Researcher: The target is tRNA threonylcarbamoyladenosine biosynthesis protein TsaE, from Bacteriovoracales.

Target sequence: MFDYKDVRHWKKVYQSDISNIIVELKESLKEPAIVVLNGPVGAGKTTFTNIFLGEDNSGSPTYSLINDCGEVVHADFYRLETAEEIMHLELPMYLEEKKYFLVEWGKDYIRDIYRELSDDFHYFQLDIESNEVKDGHDEASRNYFLKKIIF

Starting minibinder: SNIPFKDLTPAEQERVLAQMFYDWYSRKIVEYRAIEAEQGSLSPRDLRKYNHALTRAAYFARELQ

Modelled complex:
Amino acid sequence: MFDYKDVRHWKKVYQSDISNIIVELKESLKEPAIVVLNGPVGAGKTTFTNIFLGEDNSGSPTYSLINDCGEVVHADFYRLETAEEIMHLELPMYLEEKKYFLVEWGKDYIRDIYRELSDDFHYFQLDIESNEVKDGHDEASRNYFLKKIIF
Amino acid sequence: SNIPFKDLTPAEQERVLAQMFYDWYSRKIVEYRAIEAEQGSLSPRDLRKYNHALTRAAYFARELQ
Repeated sequence: MFDYKDVRHWKKVYQSDISNIIVELKESLKEPAIVVLNGPVGAGKTTFTNIFLGEDNSGSPTYSLINDCGEVVHADFYRLETAEEIMHLELPMYLEEKKYFLVEWGKDYIRDIYRELSDDFHYFQLDIESNEVKDGHDEASRNYFLKKIIF
Repeated sequence: SNIPFKDLTPAEQERVLAQMFYDWYSRKIVEYRAIEAEQGSLSPRDLRKYNHALTRAAYFARELQ
């Protein structure tokens, strides 16, 4: 069980504005930062991640669930079955000198990640929810809630 | 190798990763030994990381045999 401290939020955000939200989010984080992306399937976690990472890919050898992109590492833990598998990812190696670690489906593994990385990082959660599509709109807006994770 | 990592067999991928992890932990071990030689000791945090690197390097050395 974790306590959370509200840091910042953004409401009614459309996809074209996500890049601006990311600039503001980075200003609100303390580096090096881990950001656990939390929300139901279809909430927009992958869309946010892709825009955050951009198009740069190092091409480094990785397990398929890890993506190393410059100063950012992304992981998607959807297919993990046990917390023990976290220890076999060698996160300290991939995260050396990185500013951001973005984790999809990582909420259940926050303590395991902390055991590997401890106080080397500052821990945050970004709650993402999709709003209903309004009359006359082609896309749903989204809400983002940035919280500090307190151990 | 001329073959991209994604096109290697699973066994070949595991060996590439094991070699990469071994090399990284081996470098960390040297780094921590240098700190200890210069400062006379390791902080408790650095000592934990050093011992972890020793354990992991040994594990990957065995996997590479």

All structures and binding outcomes here are computed predictions, not measurements.

What does Lys49Asn do to the binder?

Modeller: It is predicted to bind worse than the starting design. Lys49, on the binder's second helix, forms a salt bridge with target Asp120. Asparagine is shorter and neutral, so the lost charge pairing is a likely cause, though the candidate cannot be placed reliably on the target.

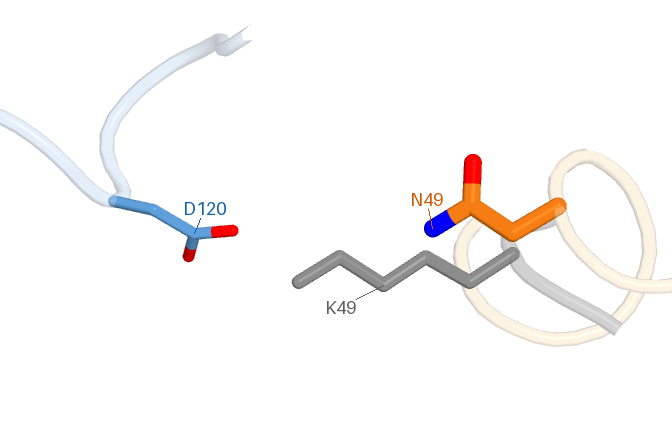
Lys49Asn near target Asp120, with the old side chain gray, the new one orange and target residues blue. In every panel, a dashed line is a polar contact in that particular model; only those that persist from model to model count as bonds in the text.

Researcher: What about Leu17Ala/Met20Gly/Arg27Ala?

Modeller: This candidate is predicted to bind far worse, with no dependable placement. On the first helix, Leu17 rests against target Pro61 and Tyr63, Met20 against target Pro61, Met93 and Tyr94, and Arg27 pairs with target Glu96. The mutations remove hydrophobic bulk and a charge, and glycine may loosen the helix, but their effects cannot be separated.

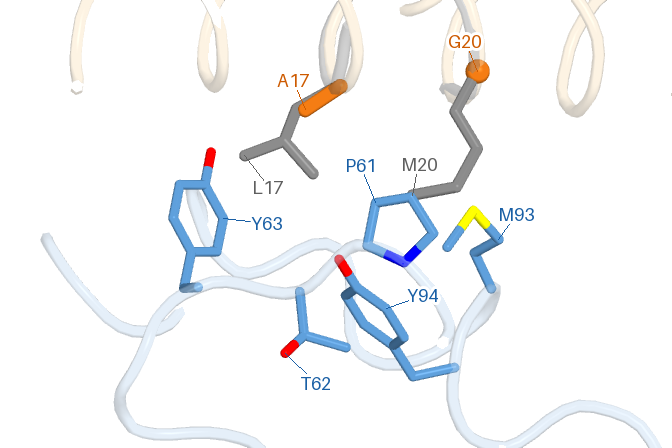
Leu17Ala/Met20Gly laid onto the earlier pose, with target Pro61, Thr62, Tyr63, Met93 and Tyr94.

Researcher: And Phe5Tyr?

Modeller: It is predicted to bind far worse. Phe5, in the binder's opening loop, lies against target Pro61. Tyrosine adds only a hydroxyl, and with the new complex uncertain, the contacts do not explain the drop.

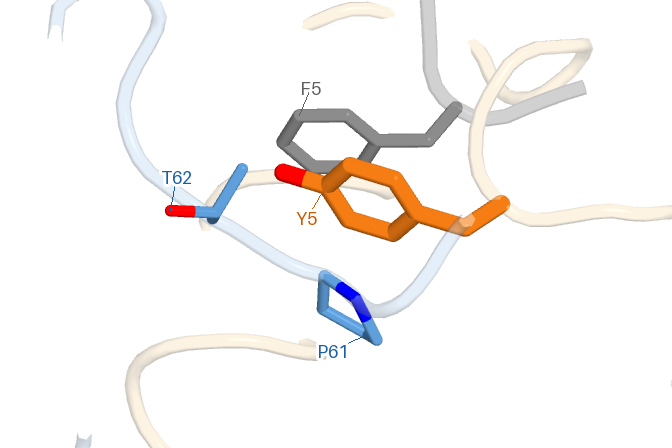
Phe5Tyr beside target Pro61 and Thr62.

Researcher: How does Lys49Gly fare?

Modeller: Predicted binding is far worse, and the bound arrangement is unclear. Like asparagine, glycine cannot form the salt bridge to target Asp120. Its tendency to destabilize helices may account for the larger penalty.

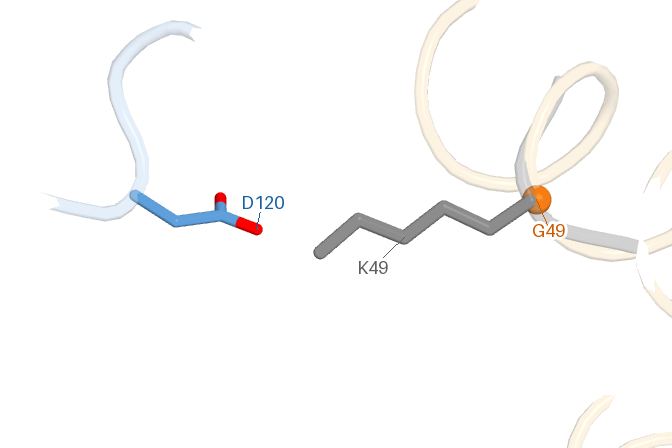
Lys49Gly laid onto the earlier pose, with target Asp120.

Researcher: What happens with Phe5His/Arg45His/Arg56Gln?

Modeller: The candidate is predicted to bind far worse, so the starting design remains the running best. The ring against target Pro61 becomes more polar, while the second helix gives up the arginines pairing with target Asp120 and Glu90, respectively. Less positive charge probably suits this acidic surface poorly, but there is no trustworthy structure to confirm that.

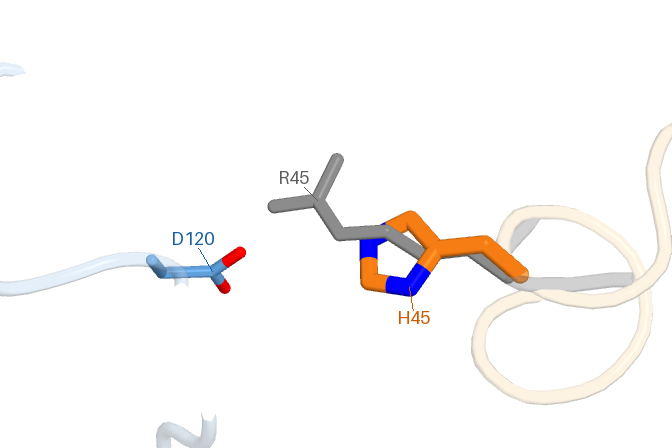
Arg45His laid onto the earlier pose, with target Asp120.

Researcher: And His52Arg?

Modeller: That one is predicted to bind better and becomes the running best. His52, on the second helix, has no consistent partner, whereas the longer, positively charged arginine forms salt bridges with target Glu90 and Glu116. Reaching those acids plausibly explains the gain. Binder Tyr25 also settles against target Glu90.

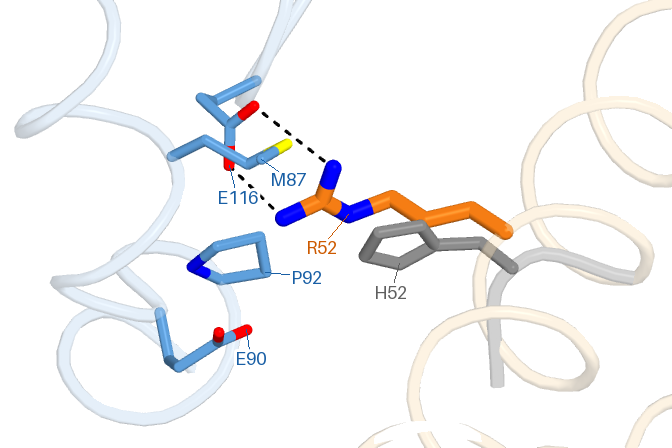
His52Arg with target Met87, Glu90, Pro92 and Glu116.

Researcher: What does Asn2Ser/Gln13Lys/Phe60Tyr do on top of that?

Modeller: It is predicted to bind better, and all three mutations are carried forward. Binder positions 2, in the loop, and 13, in the first helix, make no lasting target contact before or after. On the second helix, Tyr60 keeps the ring against target Glu90 and adds a hydrogen bond to it, a plausible contributor that this candidate does not isolate. Meanwhile, binder Arg56 gains a hydrogen bond to the backbone of target Met87, and binder Arg52 loses its bridge to Glu90.

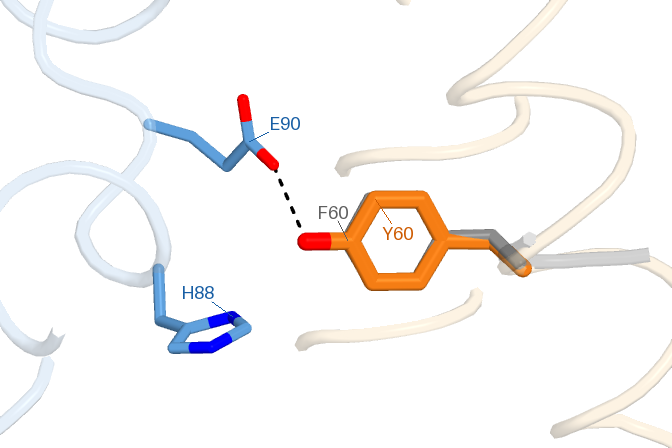
Phe60Tyr with target His88 and Glu90.

Researcher: How about Lys49Ala?

Modeller: Against the new running best, it is predicted to bind worse. The salt bridge to target Asp120 disappears. Binder Arg52 regains target Glu90, while binder Arg56 lets go of the target's Met87 backbone. Since alanine suits helices, the common problem with asparagine, glycine and alanine here is probably the missing charge.

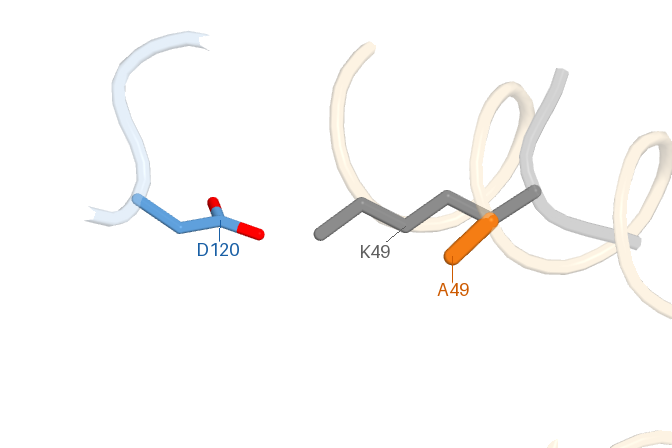
Lys49Ala near target Asp120.

Researcher: What comes of Val16Phe/Trp24Leu/Tyr60Glu?

Modeller: Binding is predicted to be far worse, with no reliable placement. On the first helix, Val16 touches target Pro61, while Trp24 covers target Pro92, Met93 and Glu96 and hydrogen-bonds to that glutamate. Phenylalanine may crowd the proline, leucine cannot make tryptophan's hydrogen bond, and binder Glu60 could repel target Glu90. Any of these might contribute.

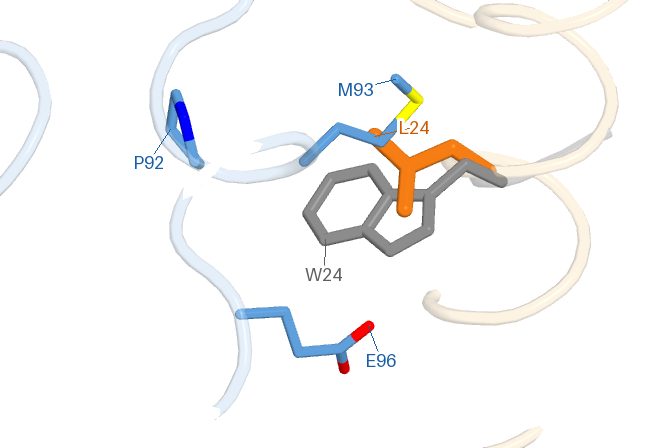
Trp24Leu laid onto the earlier pose, with target Pro92, Met93 and Glu96.

Researcher: And Leu17Gln/Arg45Lys/Arg52Tyr?

Modeller: This candidate is predicted to bind far worse. Leu17 nestles against target Pro61, Thr62 and Tyr63, but polar glutamine only grazes target Tyr94, and binder Phe5, Val16 and Met20 all lose Pro61. Lys45 preserves the salt bridges to target Asp119 and Asp120. Tyr52 hydrogen-bonds to target Glu116 without arginine's charge pairing. The disrupted hydrophobic cluster looks important, though no mutation can be blamed alone.

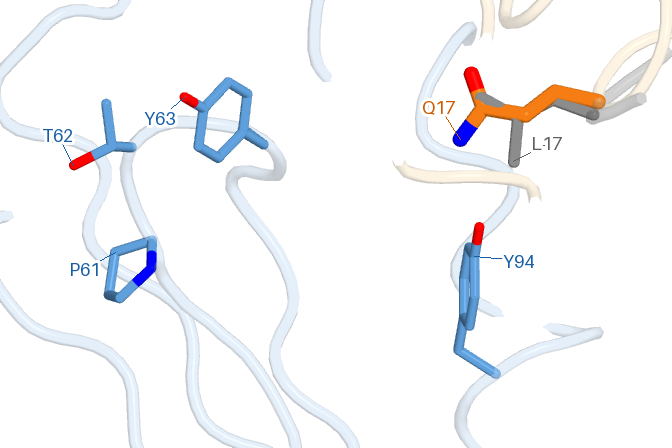
Leu17Gln with target Pro61, Thr62, Tyr63 and Tyr94.

Researcher: What about Phe21Ile/Tyr25Lys/Arg45Leu?

Modeller: It is predicted to bind far worse, and its new contacts are uncertain. In the running best, Phe21 on the first helix sits among target Tyr63, Glu90, Met93 and Tyr94, and nearby binder Tyr25 hydrogen-bonds to Glu90. Lysine could in principle pair with that acid, but isoleucine lacks the broad ring, and Leu45 cannot form salt bridges to target Asp119 and Asp120.

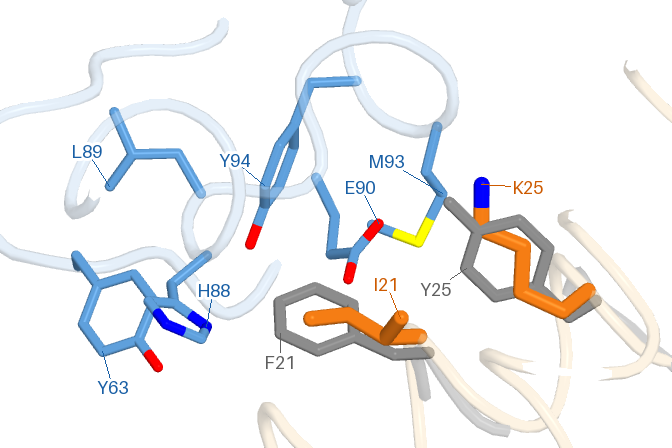
Phe21Ile/Tyr25Lys laid onto the earlier pose, with target Tyr63, Glu90, Met93 and Tyr94.

Researcher: How does Phe21Tyr/Lys28Leu/Arg48Lys do?

Modeller: Far worse binding is predicted, without a clear bound arrangement. Tyr21 brings a hydroxyl into a largely hydrophobic site, and Leu28 removes the first helix's lysine bridge to target Glu96. Arg48, on the second helix, only brushes target Ser118, so the other mutations seem likelier causes.

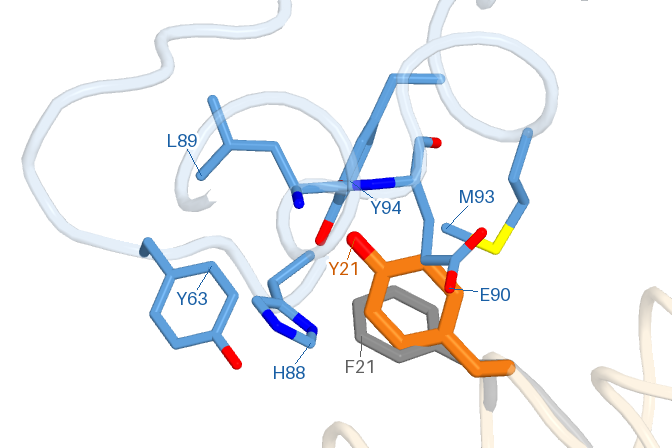
Phe21Tyr laid onto the earlier pose, with target Tyr63, Glu90, Met93 and Tyr94.

Researcher: What does Phe5Tyr do in the current running best?

Modeller: Here it is predicted to bind about the same, and it is not kept. The ring stays against target Pro61 and gains a hydrogen bond to the backbone of target Thr62, while binder Met20 picks up target Tyr94. Its large penalty in the starting design therefore seems to depend on the surrounding sequence.

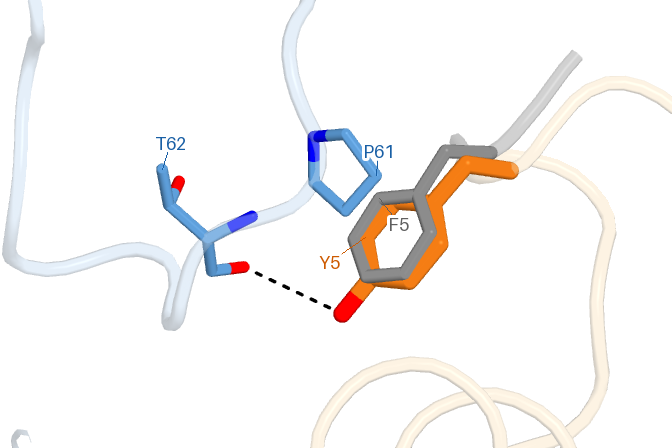
Phe5Tyr with target Pro61 and Thr62.

Researcher: And Tyr25Phe?

Modeller: That candidate is predicted to bind worse. The ring still touches target Glu90, but the hydrogen bond goes with the hydroxyl, suggesting that this acid favors a polar partner. Binder Phe5, Val16 and Leu17 also lose target Pro61, although binder Phe5 and Met20 gain target Tyr63 and binder Arg52 regains Glu90.

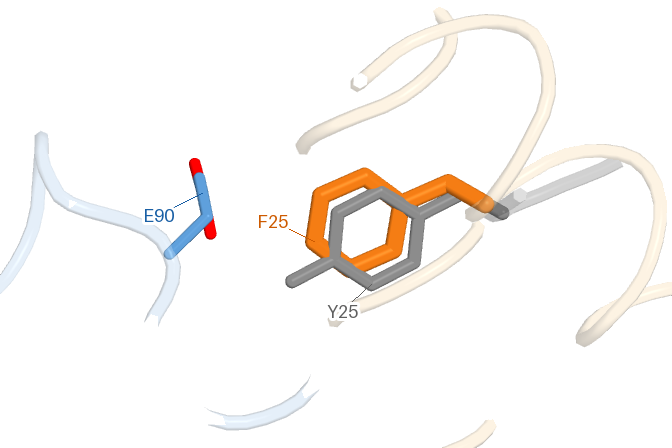
Tyr25Phe beside target Glu90.

Researcher: What about Tyr60His?

Modeller: Predicted binding is essentially unchanged, so Tyr60 stays. Histidine keeps the hydrogen bond to target Glu90 without tyrosine's packing, which suggests that the bond matters more than ring size. Binder Arg56 switches its hydrogen bond from the target's Met87 backbone to His88, and binder Met20 gains target Tyr94.

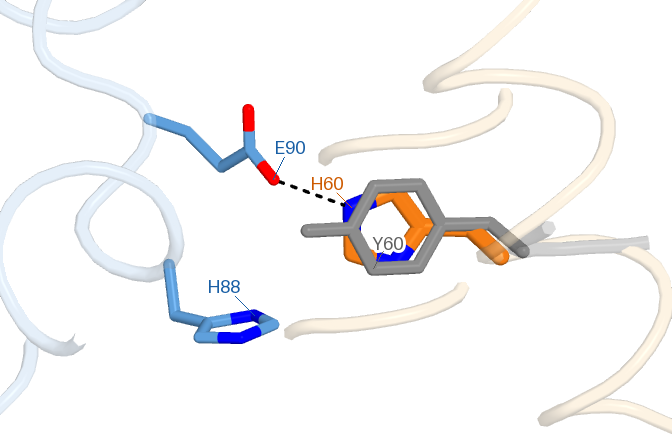
Tyr60His with target His88 and Glu90.

Researcher: How does Met20Arg/Phe21His/Arg52His fare?

Modeller: It is predicted to bind far worse. Where Met20 lies against target Pro61 and Met93, arginine scarcely reaches Met93. His21 keeps target Glu90 and Met93 and hydrogen-bonds to Tyr94, but loses Tyr63. His52 hydrogen-bonds to target Glu116 without a salt bridge, and binder Val16 and Leu17 come off Pro61. Polar replacements probably suit the hydrophobic patch poorly, though the change at 52 may also contribute.

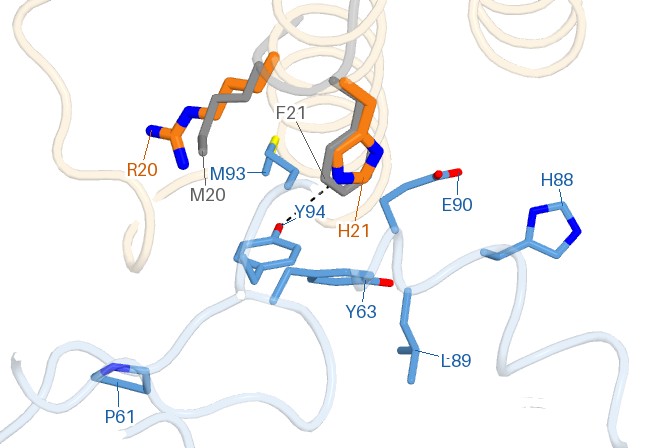
Met20Arg/Phe21His with target Pro61, Tyr63, Glu90, Met93 and Tyr94.

Researcher: And Tyr25Arg?

Modeller: This candidate is predicted to bind better and becomes the running best. A salt bridge to target Glu90 replaces tyrosine's hydrogen bond and packing. Together with Tyr25Phe, this suggests that complementing the acid matters more than having a ring. Binder Arg52 trades its salt bridge with target Glu116 for a hydrogen bond to the target's Arg115 backbone, and binder Arg56 loses its backbone bond to target Met87.

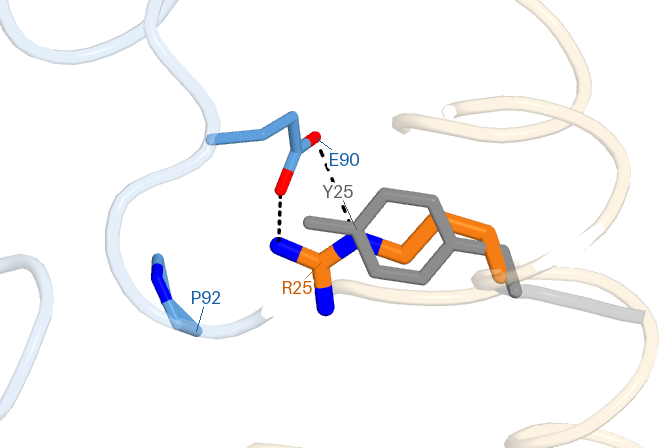
Tyr25Arg with target Glu90 and Pro92.

Researcher: Which design is best overall?

Modeller: The one carrying Asn2Ser/Gln13Lys/Tyr25Arg/His52Arg/Phe60Tyr. It is predicted to bind far better than the start, with a confidently modelled interface.

Final sequence: SSIPFKDLTPAEKERVLAQMFYDWRSRKIVEYRAIEAEQGSLSPRDLRKYNRALTRAAYYARELQ

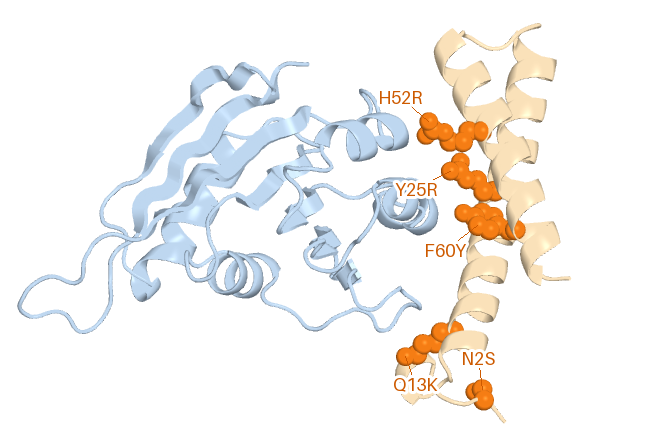
The final complex, with the target pale blue, the binder pale orange and side chains that differ from the start as orange spheres.

Researcher: What does this target want from a binder?

Modeller: The predictions favor a hydrophobic patch bordered by positive charge. Binder Phe5, Val16, Leu17 and Met20 gather around target Pro61, while binder Phe21 and Trp24 extend the cover over target Tyr63 and Pro92 to Tyr94. Target Glu90 is best served by arginine at binder positions 25 and 56 and a hydrogen-bonding tyrosine or histidine at 60. Long basic side chains also suit binder position 28 by target Glu96, 45 by Asp119 and Asp120, 49 by Asp120, and 52 by the backbone of Arg115 and Glu116.

The predictions argue most directly against removing the charge at 49 or leaving a nonpolar ring at 25. They also disfavor shrinking the first helix's hydrophobic residues or making them polar, and placing an acid beside target Glu90, although that evidence comes from combined mutations.